Single-residue changes in a nanobody against a fungal cytoplasmic protein

The target was a cytoplasmic protein from fungi: MSDTELTNHKRPLTDAVITVRCIKSFEYRTCKNLILQHVNLETTTVGDLKKLCIEKIKTTSGWKPYLNVQFDTLKLYTVAHGHKTMNLIINMEDEDDRLIYSDESAILAWIGVENETEISFFNREQYEVYKKNPDMKW

The starting nanobody, numbered sequentially along its chain, was: QVQLVESGGGLVQAGGSLRLSCAASGFIGNIKAVAWYRQAPGKEREWVAAILVRYGLTKYADSVKGRFTISRDNAKNTVYLQMNSLKPEDTAVYYCYVASLALYWGQGTQVTVSA

Predicted starting complex, target first:
Amino acid sequence: MSDTELTNHKRPLTDAVITVRCIKSFEYRTCKNLILQHVNLETTTVGDLKKLCIEKIKTTSGWKPYLNVQFDTLKLYTVAHGHKTMNLIINMEDEDDRLIYSDESAILAWIGVENETEISFFNREQYEVYKKNPDMKW
Amino acid sequence: QVQLVESGGGLVQAGGSLRLSCAASGFIGNIKAVAWYRQAPGKEREWVAAILVRYGLTKYADSVKGRFTISRDNAKNTVYLQMNSLKPEDTAVYYCYVASLALYWGQGTQVTVSA
Repeated sequence: MSDTELTNHKRPLTDAVITVRCIKSFEYRTCKNLILQHVNLETTTVGDLKKLCIEKIKTTSGWKPYLNVQFDTLKLYTVAHGHKTMNLIINMEDEDDRLIYSDESAILAWIGVENETEISFFNREQYEVYKKNPDMKW
Repeated sequence: QVQLVESGGGLVQAGGSLRLSCAASGFIGNIKAVAWYRQAPGKEREWVAAILVRYGLTKYADSVKGRFTISRDNAKNTVYLQMNSLKPEDTAVYYCYVASLALYWGQGTQVTVSA
């Protein structure tokens, strides 16, 4: 069994599409989607994903309003064909923050990220303020 | 309620074997990955072995390759870590780590390997 054959068997794992929902403001519910293609979930870490997103925000036209946000936190929003949360800005179904990917060294596949997963990217301090007073929490 | 119950730890002589179990219950979504971590006194928690449930893919830390085997019993929703040829440096608290929709840690089980 060769590495090439194993790689082809796991193509969605090694060649995934990830939607990153970049939140500018919880108060004004401002967010914009960053589509990442050809992501190798078996080798990309949480930290790597953050760096890639930040670089894409800095280098892609149309993202200037997002340059002032200190993006530091990734949180699961939804998986492909999964339950759709009623909160349009961020998934609030976890009362203990278990959907937050806090381990920078964790490899995406091994923490359950799959092809077509949607992940929110935001400033943690803003999120904590929002969590205490969510206007759209329902 | 999500519950992770680790078992199988204990005291064993160097060269011996133990099998750790992580029994998972109460998960609403599918379990996607299970890993074992360990932490020796005064050291950082380190990854040991993992399995991607959907793909059956396993991976091991270099320090345990060839000695440890991770496996899964789908019927019992249980993941095992078979630890063979144990060494004193394998002494640690072993933690089960489960990724489903959310991330969960077990309480830990002590493994002590005497010379």

All structures and binding outcomes described here were predicted by computation, and none came from an assay.

The first variant carried I51E in CDR2, where the isoleucine only grazed the target's W110. Predicted binding deteriorated sharply, so the starting design stayed the reference. The variant could not be placed reliably on the target. So faint a contact hardly explained the loss, and the charge may instead have disturbed the nanobody's own packing.

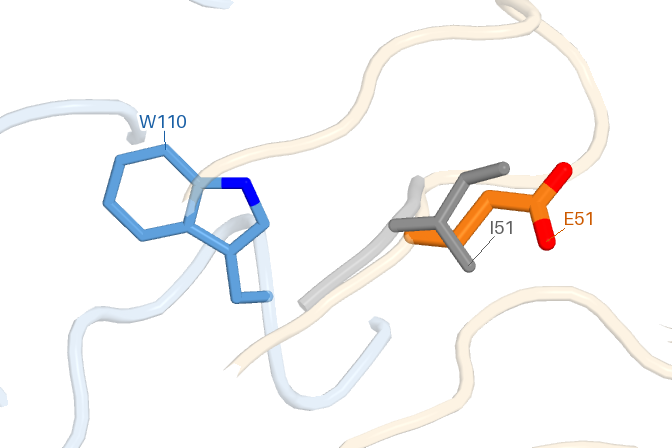
The I51E change near target W110, with the old side chain in gray, the new one in orange and target residues in blue. Only one of the repeated predictions is pictured each time, with dashes for its possible hydrogen bonds; the description keeps to bonds found in a majority of the models.

R54K, also in CDR2, replaced an arginine that lightly touched the target's E114. Applied to the reference, it was predicted to be roughly neutral and was not kept. The lysine made no steady contact, while binder L57 gained packing against target K10. Exchanging two positive residues at a marginal contact presumably mattered little.

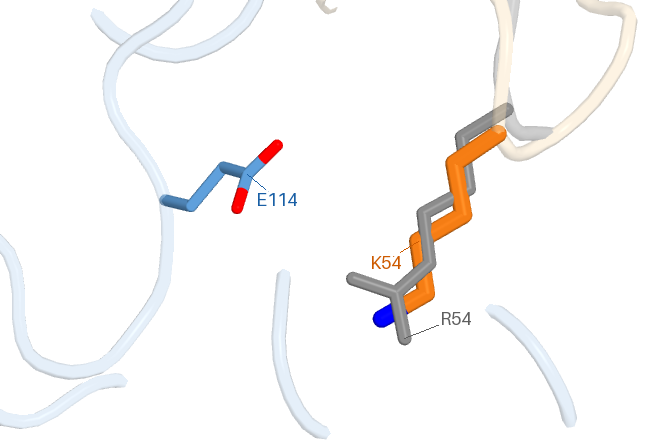
The R54K change beside target E114.

Y104V changed a CDR3 tyrosine that lay against the target's R98. Binding was expected to be far weaker than the reference's. No dependable binding mode emerged, perhaps because a short, branched valine could not replace the broad face that a ring offers an arginine.

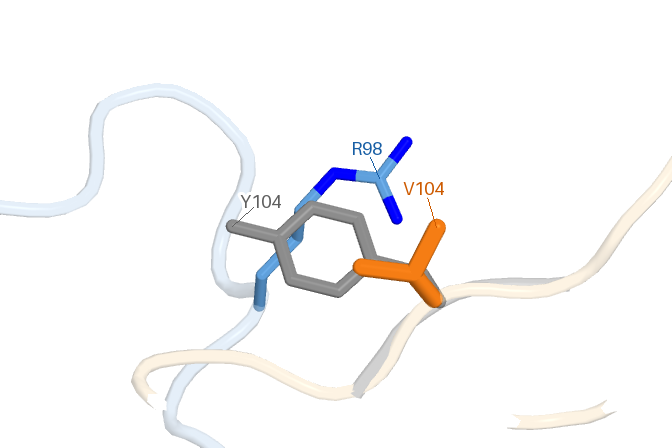
The Y104V variant laid onto the reference's pose, with target R98.

Y104N put an asparagine in place of the same tyrosine next to target R98. The modelled interface was much worse than the reference's, and again the nanobody's placement was uncertain. With both a hydrophobic and a polar replacement falling short, the ring's size or aromatic character seemed to matter.

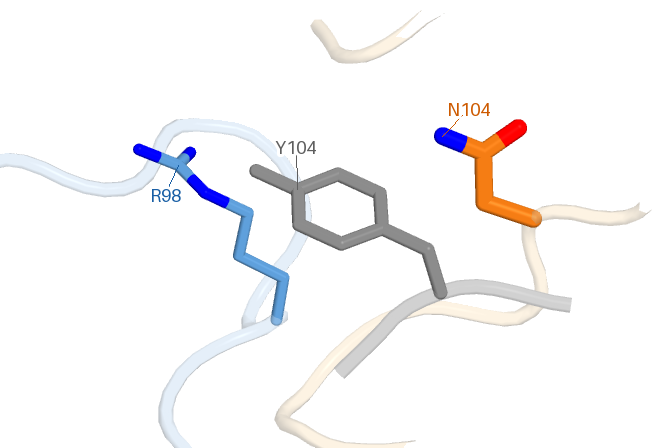
The Y104N change beside target R98.

L101V shortened a CDR3 leucine that brushed the target's L76, V79 and L99. After this change, the nanobody was predicted to bind about as before, and the leucine stayed. Valine still grazed target L76 and V79, so little useful packing appeared to have been lost.

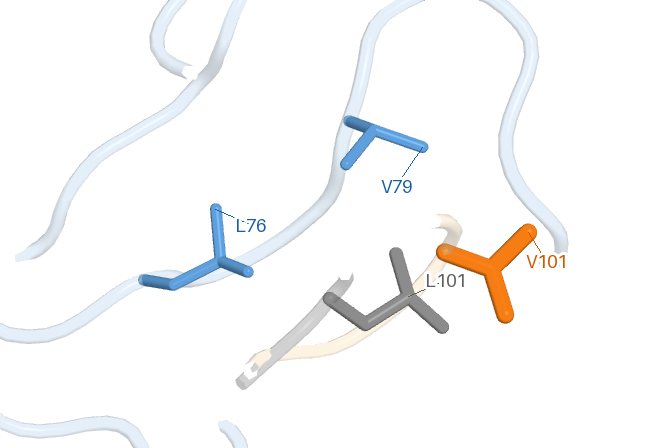
The L101V change near target L76 and V79.

A102V enlarged the next CDR3 residue, an alanine resting against the target's R98. For this variant, predicted binding deteriorated. There was no trustworthy complex to inspect, but the two extra methyl groups may have crowded the loop's approach to that arginine.

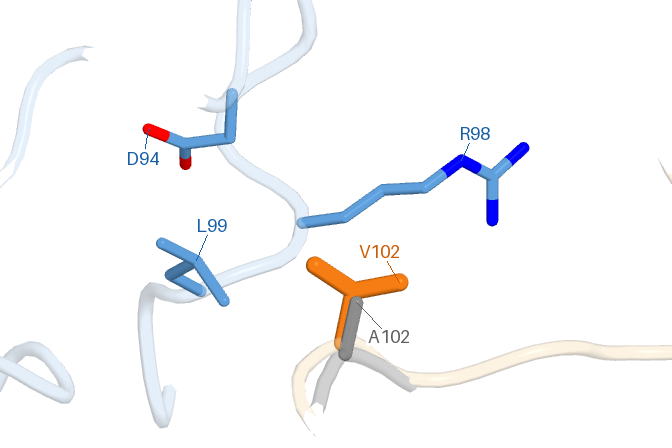
The A102V variant laid onto the reference's pose, with target D94, R98 and L99.

L103Y replaced a CDR3 leucine that packed against the target's Y101 and whose backbone hydrogen-bonded to target R98, including a link between the two main chains. In the prediction, the change strongly disfavored binding, leaving no well-defined arrangement. The larger, stiffer side chain may have pushed the backbone away from its partner.

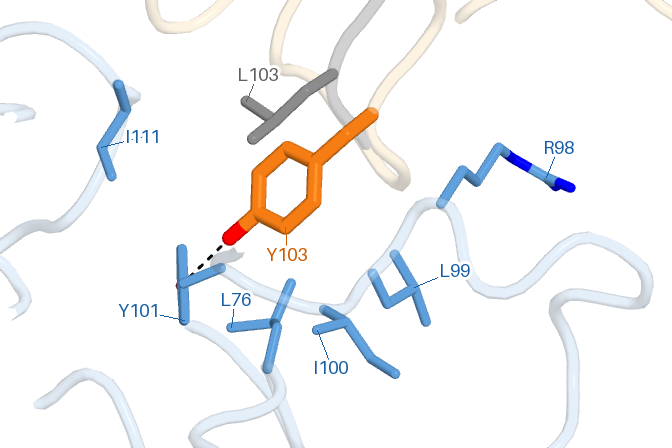
The L103Y change among target L76, R98, L99, I100, Y101 and I111.

A50M lengthened a CDR2 alanine that sat against the target's W110. Binding was expected to be stronger than the reference's, and this variant became the new reference. The methionine kept the contact with target W110, while the binder's framework W47 now packed against that tryptophan too. Binder Y97 traded its packing on target I111 for a hydrogen bond to the W110 backbone, and binder L101 settled against target L76. A flexible hydrophobic chain plausibly filled space beside the indole and seated the whole face more snugly.

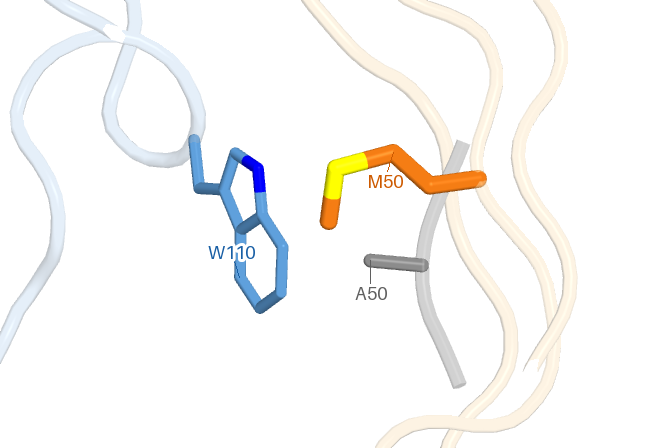
The A50M change beside target W110.

L101Y altered the CDR3 leucine that now packed against the target's L76 and V79. The computed interface was worse than that of the reference. The tyrosine lay against target L76 and L99 and hydrogen-bonded to target N91, but no longer packed on V79. The added bond apparently did not make up for a poorer fit to this aliphatic patch.

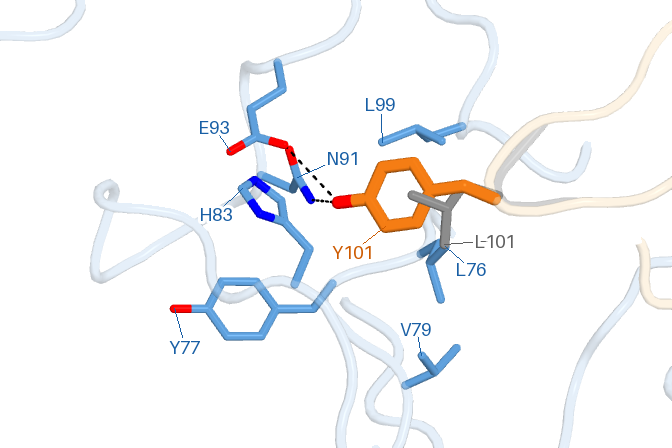
The L101Y change with surrounding target residues, including L76, V79, N91 and L99.

A99V added bulk to a CDR3 alanine in contact with the target's I111. Afterward, the nanobody was predicted to bind far more loosely. Its position on the target was unresolved, and a lack of room for a branched side chain was one plausible cause.

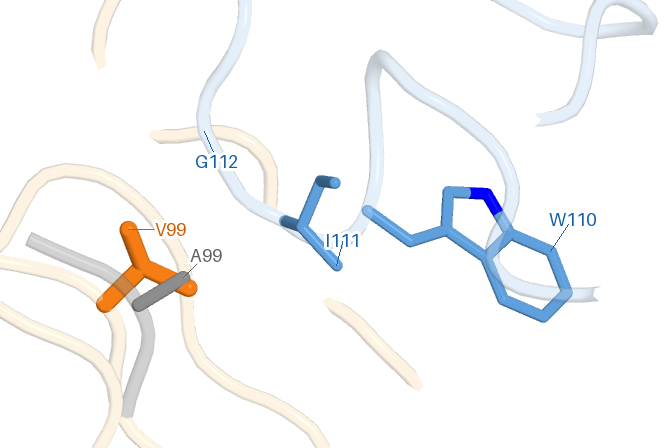
The A99V variant laid onto the reference's pose, with target W110, I111 and G112.

Y55R put a positive charge in CDR2 where tyrosine had leaned on the target's L13. Modelled binding deteriorated greatly. The arginine formed a salt bridge with target E42, and binder A33, L52 and R54 picked up packing on target W110, E42 and H9, respectively. However, the salt bridges from binder R54 to target E114 and from binder K59 to target E42 disappeared. The new charge seemed to have drawn the interface into a poorer arrangement.

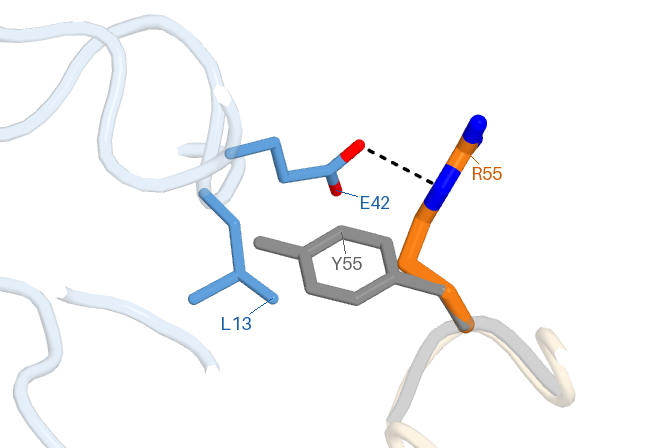
The Y55R change with target L13 and E42, the reference binder laid onto the variant's pose.

A33V enlarged a CDR1 alanine that only just reached the target's A109 and W110. Applied to the reference, it favored predicted binding, and the variant, carrying both A50M and A33V, became the reference. Valine packed against target W110 with no contacts changing elsewhere, suggesting that it closed a small gap beside the tryptophan.

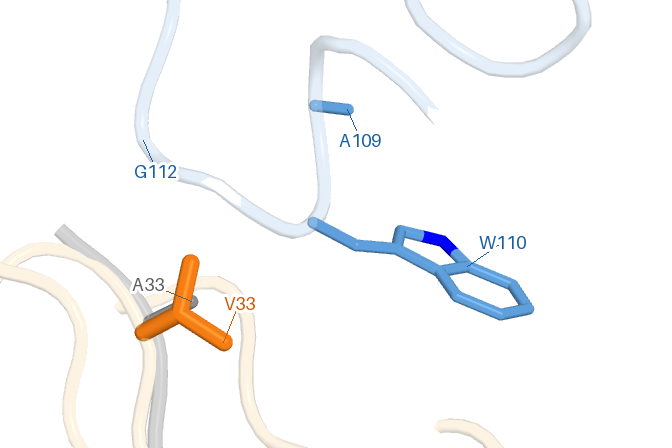
The A33V change near target A109, W110 and G112.

L52V trimmed a CDR2 leucine that lay against the target's L13. Binding was expected to be much weaker than the reference's. Valine made only glancing contact with target L13 and A109, so hydrophobic character without leucine's reach was apparently not enough.

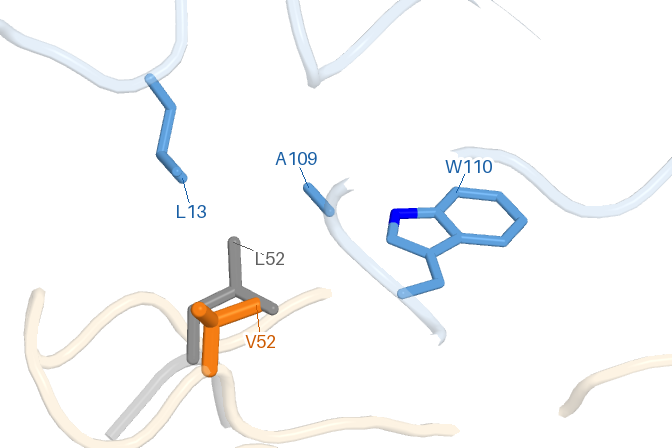
The L52V change near target L13, A109 and W110.

Y55V exchanged the CDR2 tyrosine on target L13 for a small hydrophobic residue. The predicted interface was far worse than the reference's. Valine still packed against L13, so the contacts alone did not explain the drop. Together with Y55R, it suggested a need for the tyrosine's broad ring.

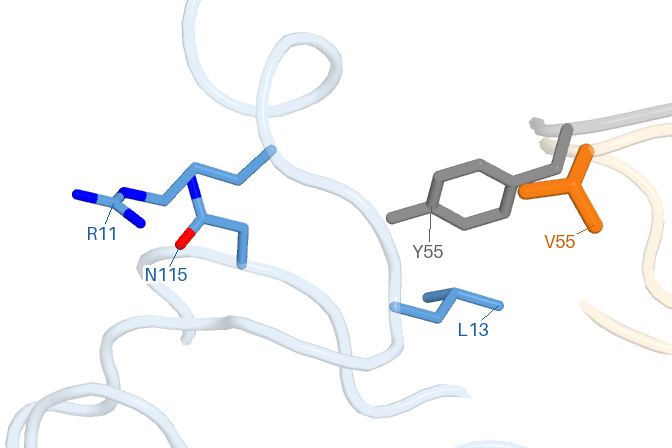
The Y55V change near target R11, L13 and N115.

R54N removed the charge of the CDR2 arginine, which in this reference packed against the target's E114 and formed a salt bridge with it. The nanobody was predicted to bind much as before, and the change was not carried forward. Asparagine kept the packing and hydrogen-bonded to E114. As R54K had also been neutral, this position probably contributed little that depended on arginine.

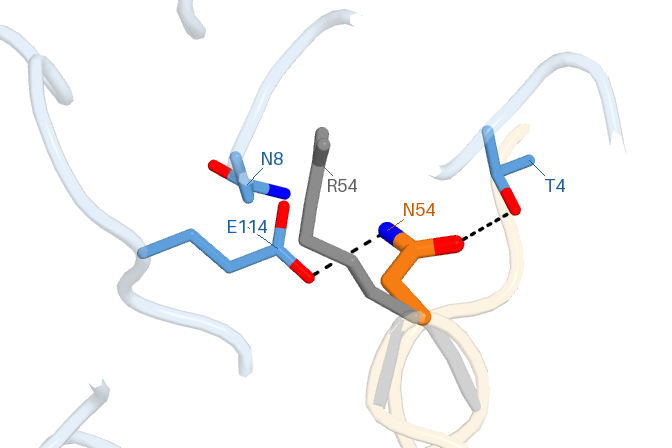
The R54N change near target T4, N8 and E114.

M50W placed a tryptophan in CDR2 where methionine rested on the target's W110. Predicted binding deteriorated severely, and no reliable complex formed in the model. The space that suited methionine better than alanine was probably too tight for a rigid double ring.

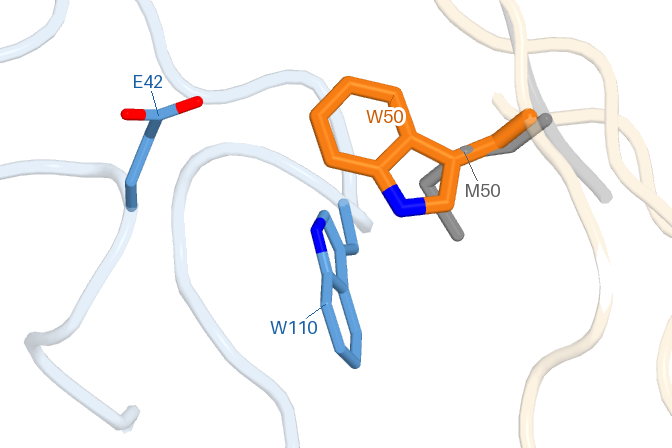
The M50W change near target E42 and W110.

The best design overall carried A33V and A50M. It was predicted to bind far better than the starting nanobody, with a confidently modelled interface, and its sequence was: QVQLVESGGGLVQAGGSLRLSCAASGFIGNIKVVAWYRQAPGKEREWVAMILVRYGLTKYADSVKGRFTISRDNAKNTVYLQMNSLKPEDTAVYYCYVASLALYWGQGTQVTVSA

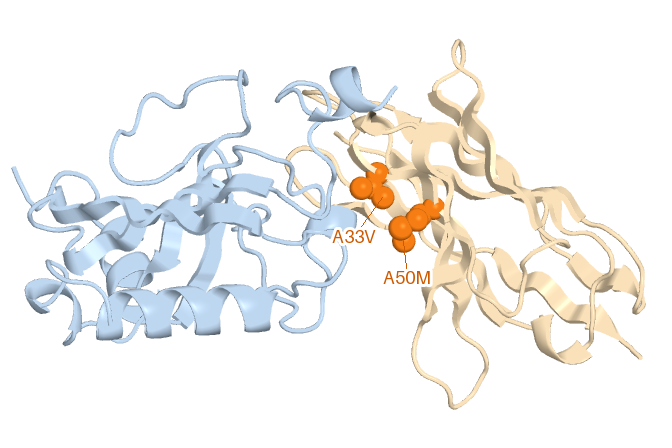
The whole final complex, with the target in pale blue, the binder in pale orange and the side chains changed by A33V and A50M as orange spheres.

The predictions favored a binder that surrounded the target's W110 with well-fitted hydrophobic side chains: valine at 33 and methionine at 50, supported by framework W47 and a hydrogen bond from Y97 to the target backbone. Target L13 formed a second hydrophobic anchor, best served by the binder's leucine at 52 and tyrosine at 55. Binder K32 and R54 paired with target E114, and binder K59 with target E42, although position 54 also accepted lysine or asparagine and neither K32 nor K59 was varied.

In the binder's CDR3, the predictions favored small alanines at 99 and 102, against target I111 and R98, and an aliphatic residue at 101, against target L76 and V79. They also favored keeping L103, which ended up against target I111, and Y104, which had met target R98 in the starting design. The changes to avoid were extra bulk at 99, 102 or 103, a large ring at 50 or 101, shorter side chains at 52, 55 or 104, and new charges such as glutamate at 51 or arginine at 55, even where the replacement made a hydrogen bond or salt bridge of its own.